Student: The target is adenine phosphoribosyltransferase from Methylibium petroleiphilum: MNDRHPPSVSTHRHATRMDDRSLIRQTIRTVPDWPSPGVQFRDITPLLQSPKVFRVLIDQFVHRYFDLRPDAIAGLDARGFIIGSVLAYELNIGFVPIRKKGKLPYTTVEESYELEYGSAAVEIHTDAVKAGDRVLLIDDLIATGGTMMAGKRLLERLGATVIEGAAIVDLPELGGAAKLRAAGLPLFTLVSFEGH

The starting minibinder is: SKKMKKKIKMYENLVEMFRKSMKLLEELEASANDPNTSGEERDEKKKKILVIVYETMDIIDDSKDLVFENGMEDEYEELAEKYGDDLPPLGDRQ

Backbone model:
Amino acid sequence: MNDRHPPSVSTHRHATRMDDRSLIRQTIRTVPDWPSPGVQFRDITPLLQSPKVFRVLIDQFVHRYFDLRPDAIAGLDARGFIIGSVLAYELNIGFVPIRKKGKLPYTTVEESYELEYGSAAVEIHTDAVKAGDRVLLIDDLIATGGTMMAGKRLLERLGATVIEGAAIVDLPELGGAAKLRAAGLPLFTLVSFEGH
Amino acid sequence: SKKMKKKIKMYENLVEMFRKSMKLLEELEASANDPNTSGEERDEKKKKILVIVYETMDIIDDSKDLVFENGMEDEYEELAEKYGDDLPPLGDRQ
């Protein structure tokens, strides 16, 4: 930050700055040719490790959702918990975990989704949200959209409206974002990568 | 012990998914690197590889959580003797 301003010591960070998404994008580690030649793996760990960039990242979601004002944030297991819980804290609203089947105690409902090598399921507490709640559904990235689709179905079975799906990274070539939008879920993502 | 048997079964399901994911990755990598594979087929296989990589990372994370959150270290050691290298890696630290 430039500190040429008069004696005011204020420095500030604006979510509206065009460079913030570029900073987030450049901080994401691209591991070329891993696990095989021609594949570009996108590793978000450096975002979480940098206090400056992590704050910039969270500020993007805060600025989007401050006025949209969901009743709760639902985070998908496990990396959606990181961003989702911080965002819920910043917005002073509740956080709801959606976990892999078998990880939640108490009373749950579940939804399954397809994988390339089988199927998986996620579950939510039956009292996680109230009917009529407006819920933000968040994860770290959107690949095939299967987990987020299952989370959407869980929240809808409890009578909530999923107002938007959010993630840091979109991988549009994997088809998840298109599938989620076709199902009526608007999406907010910060960066996208083409090419694998 | 009914509760522990359920957790062991959950872990065995993760082992099976891990084995399937690794086998599919190997097959897709070999096919994607075959010089006779068309460019379009190669692109589709690379997309599937990437999807499976992200899904496999979730299996590894779930296996780690299940073992350490439930105190299954002794049971895990017994399963490691039984299944050998087919277990999802847990690493040295939680």

Where do they meet?

Tutor: Mostly along the binder's helix 2, supported by helix 1. The target offers a nonpolar patch around W34, P35 and F41, a loop bearing E116 and Y117, and basic R79, K100 and K103. Every structure and outcome here is computed, not measured.

Student: Binder N33, in helix 1, has no stable contact, and D43, in helix 2, grazes target H196. What's the likely effect of N33V/D43Q?

Tutor: Likely a loss in binding. No reliable bound structure emerges, so the cause is unclear.

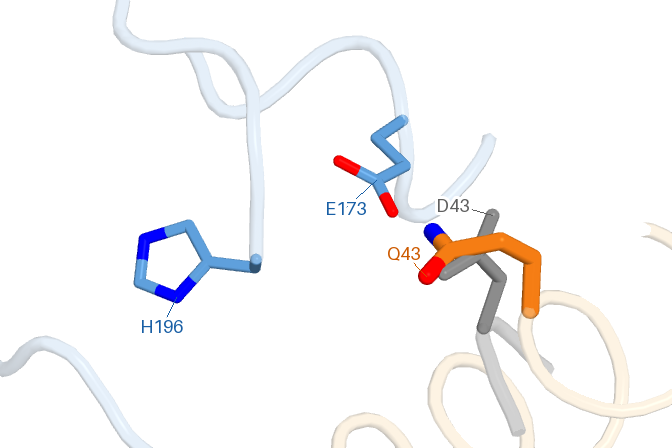
D43Q near target E173 and H196, with the old side chain gray, the new orange and target residues blue. Each close-up shows one of several predicted models, with close polar atoms joined by dashes; a bond that most other predictions lack is treated as absent in the text.

Student: Binder I49 rests on target P35. True or false: relative to the parent sequence, D43Y/I49L would favor binding.

Tutor: False; it is predicted to disfavor binding, and placement is uncertain. Both variants remove D43, so that aspartate may matter.

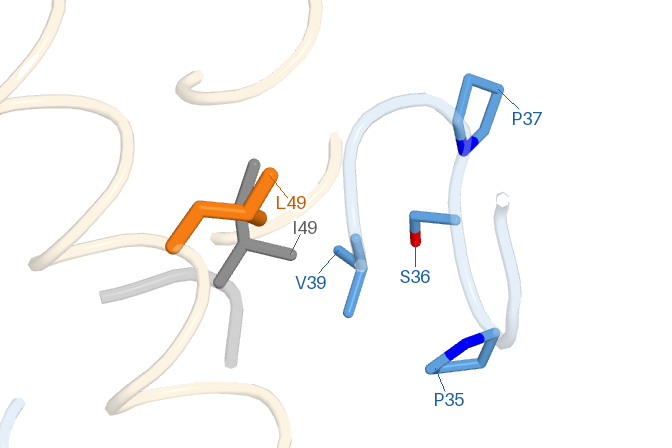
I49L beside target P35, S36, P37 and V39.

Student: Binder E29 touches target S36, next to I49's partner P35. Does E29L/I49W make this a better binder?

Tutor: No, it's predicted to be no different. L29 loses its contact while W49 reaches target G38 and V39, perhaps an even trade.

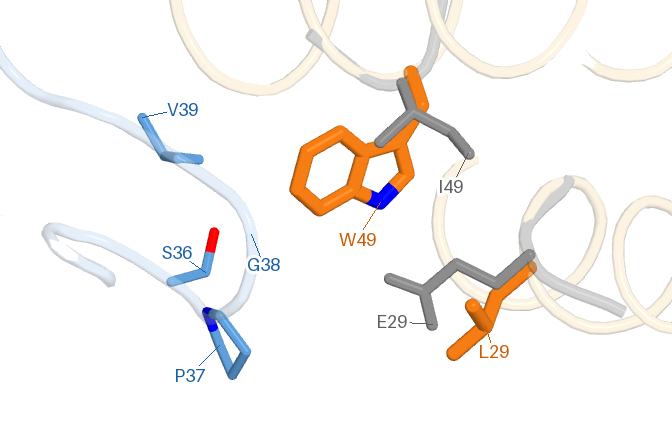
E29L/I49W near target S36 through V39, with the old binder overlaid on the new pose.

Student: Binder K46 touches target G38, V39 and H196. Y54 lies against target F41, L141 and L171, hydrogen-bonding to R42's backbone. What's the likely effect of K46W/Y54S?

Tutor: Likely no real change. W46 retains G38 and H196, while little S54 loses the tyrosine's contacts. A new salt bridge from binder K48 to target E116 may help compensate.

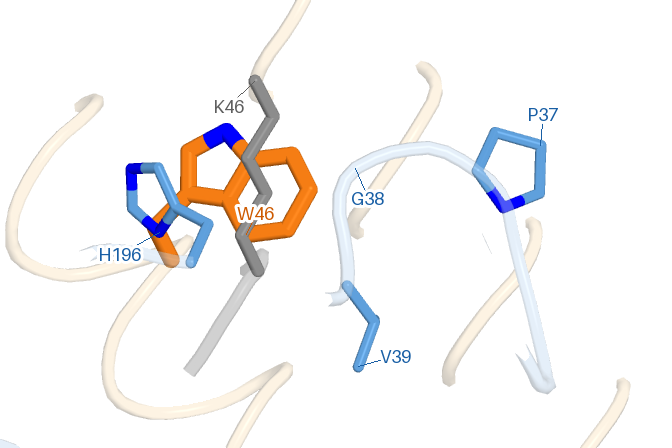
K46W beside target G38, V39 and H196.

Student: Binder L24 meets target E116, M57 meets target F41, and N33 is free. True or false: L24H/N33F/M57W would favor binding.

Tutor: False; predicted binding is far worse, with no dependable pose. Tryptophan might crowd F41, but no single change can be blamed.

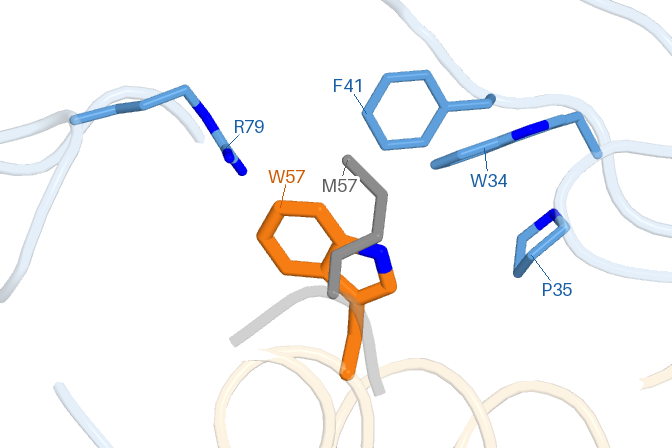
M57W among target W34, P35, F41 and R79.

Student: Binder K47 lies against target E173, L174 and H196, I59 against Y117, and E29 against S36. Does E29L/K47H/I59V make a better binder?

Tutor: No, a worse one in the prediction, with no settled placement. Shortening residues 47 and 59 may weaken their packing.

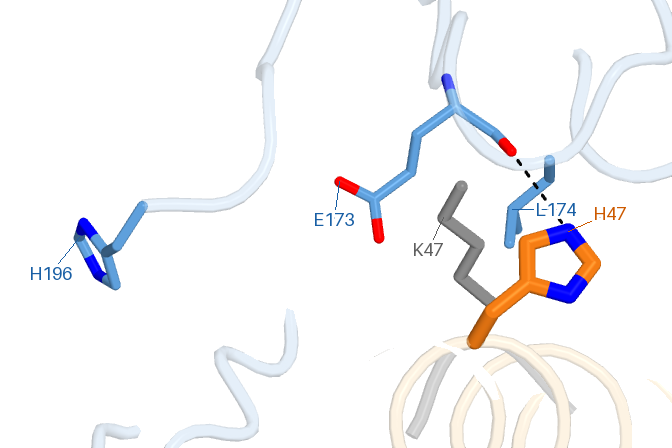
K47H beside target E173, L174 and H196.

Student: Binder D58 forms salt bridges with target R79 and K100, while D43 brushes H196. What's the likely effect of D43L/D58E?

Tutor: Likely a loss in binding, so the start remains the parent sequence. The pose is unreliable; glutamate's extra length or the removal of D43 could be responsible.

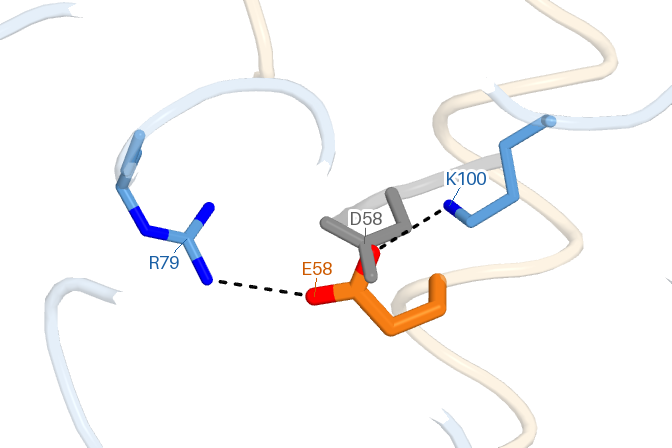
D58E near target R79 and K100.

Student: Binder V53 touches target W34, P35 and F41. E55 lies against target L115 and Y117, hydrogen-bonding with Y117 and E116's backbone. True or false: V53A/E55Q would favor binding.

Tutor: True, as predicted, and this becomes the parent sequence. Q55 preserves those contacts. A53 keeps P35, while binder M57 and I60 gain target W34. Perhaps the smaller alanine lets the helix settle against this patch.

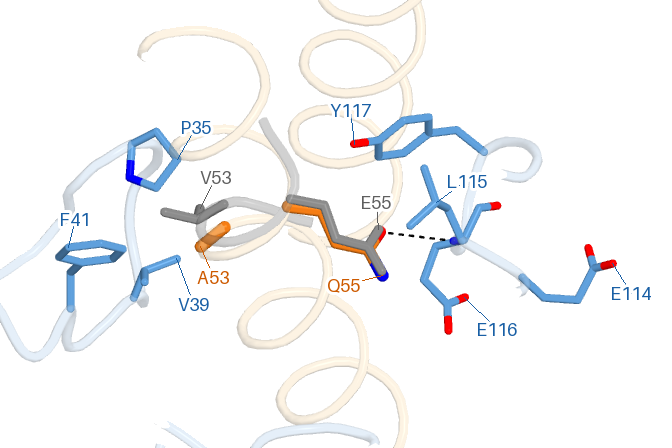
V53A/E55Q with target P35, F41, L115, E116 and Y117.

Student: Binder V51 sits against target E116, T144 and L174, and Q55 bonds to E116's backbone. Does V51R/Q55M make a better binder?

Tutor: No, probably a worse one, as modelled. R51 gains a salt bridge to E116, but methionine cannot keep the side chain's hydrogen bond to that backbone, which may cost more.

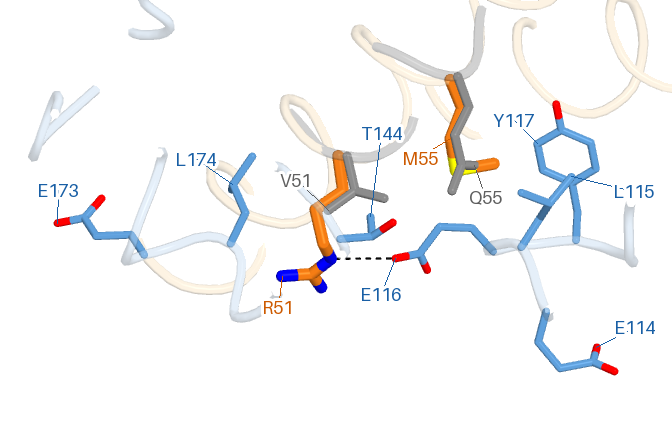
V51R/Q55M near target E116, Y117, T144 and L174.

Student: Binder M17 touches target Y117, Q55 holds the same loop, and M57 meets target W34 and F41. What's the likely effect of M17L/Q55E/M57R?

Tutor: Likely a gain in binding, and all three changes enter the parent sequence. L17 and the restored E55 keep their positions' contacts. R57 retains W34 and F41 and adds target R79, despite their like charges. Its long side chain may pack usefully, though its contribution isn't isolated.

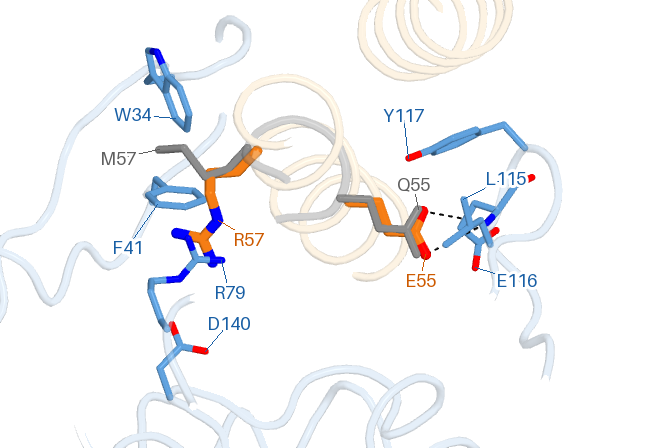
Q55E and M57R with target W34, F41, R79, Y117 and D140.

Student: Binder I59 leans on target Y117, while K82, in helix 3, has no lasting contact. True or false: I59L/K82E would favor binding.

Tutor: False; it is expected to disfavor binding. L59 still touches Y117 and E82 stays free, so the contacts offer no clear explanation.

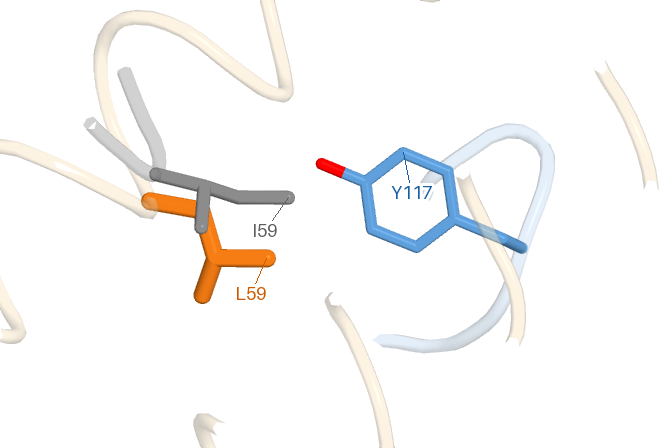
I59L beside target Y117.

Student: Binder T56 touches target P35, and K64 has no regular partner. Does T56I/K64F make a better binder?

Tutor: No, computed binding is about the same, so the parent sequence stays. I56 keeps P35 and F64 finds no partner, so the added nonpolar surface apparently goes unused.

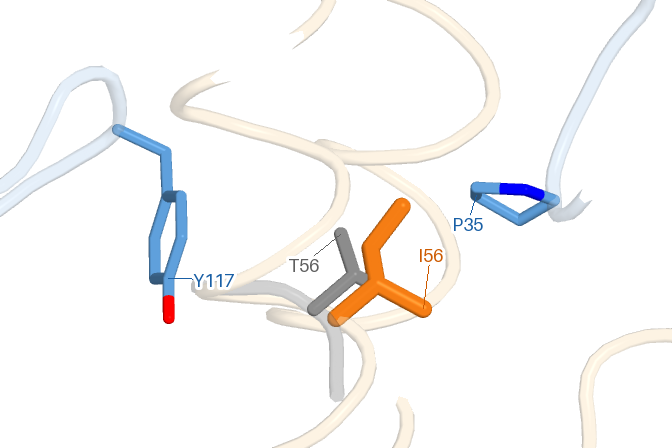
T56I near target P35 and Y117.

Student: Binder K46 now touches only target H196, and D62 forms salt bridges with target K100 and K103. What's the likely effect of K46T/D62E?

Tutor: Likely a slight gain in binding, and both are carried forward. T46 adds target V39, while E62 touches K100 but loses both bridges. Packing elsewhere, including binder I49 on target P35, may offset that loss.

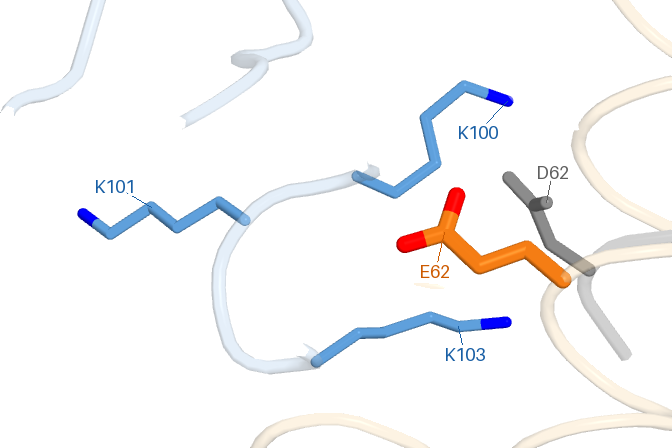
D62E near target K100, K101 and K103.

Student: Binder F18 has no persistent contact, and T46 meets target V39 and H196. True or false: F18Y/T46K would favor binding.

Tutor: False; predicted binding is essentially unaffected, and neither is kept. Y18 stays free and K46 gives up V39, suggesting that contact matters little.

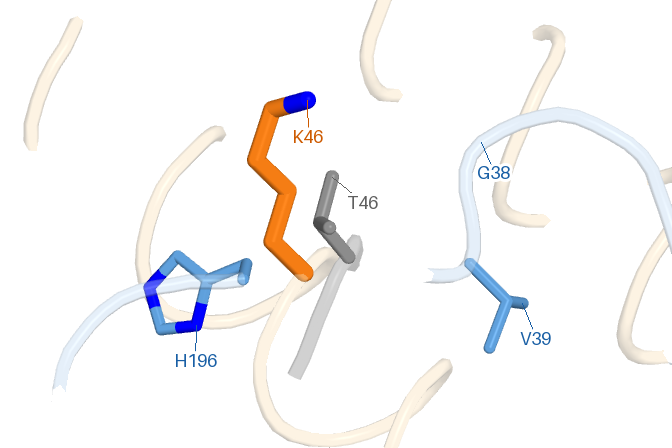
T46K beside target G38, V39 and H196.

Student: Which design comes out best overall?

Tutor: The one carrying M17L/K46T/V53A/M57R/D62E: SKKMKKKIKMYENLVELFRKSMKLLEELEASANDPNTSGEERDEKTKKILVIAYETRDIIDESKDLVFENGMEDEYEELAEKYGDDLPPLGDRQ

It is predicted to bind far better than the start, with moderate confidence in the interface.

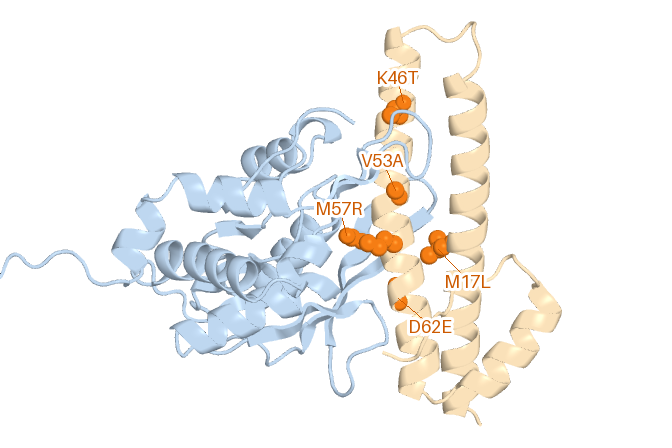
The whole complex, with the target pale blue, the binder pale orange and side chains differing from the start as orange spheres.

Student: What does this target want from a binder?

Tutor: The predictions favor nonpolar packing: binder L17, I52 and I59 around target Y117, L50 and V51 against target L174, and I49 and a small A53 against target P35. Position 55 suits glutamate or glutamine, which can hydrogen-bond to the target's E116 backbone.

Binder D58 and D61 pair with target R79, and D65 with target K103. R57 lies on target F41 and, in this design, forms a salt bridge with target D140. Position 46 seems tolerant, and even the well-packed Y54 is replaceable when accompanied by K46W.

The predictions disfavor variants that replace D43, and most strongly L24H/N33F/M57W. Those altering I59 also fare worse, as V51R/Q55M probably does. Because every change comes with others, these preferences for individual positions remain inferences.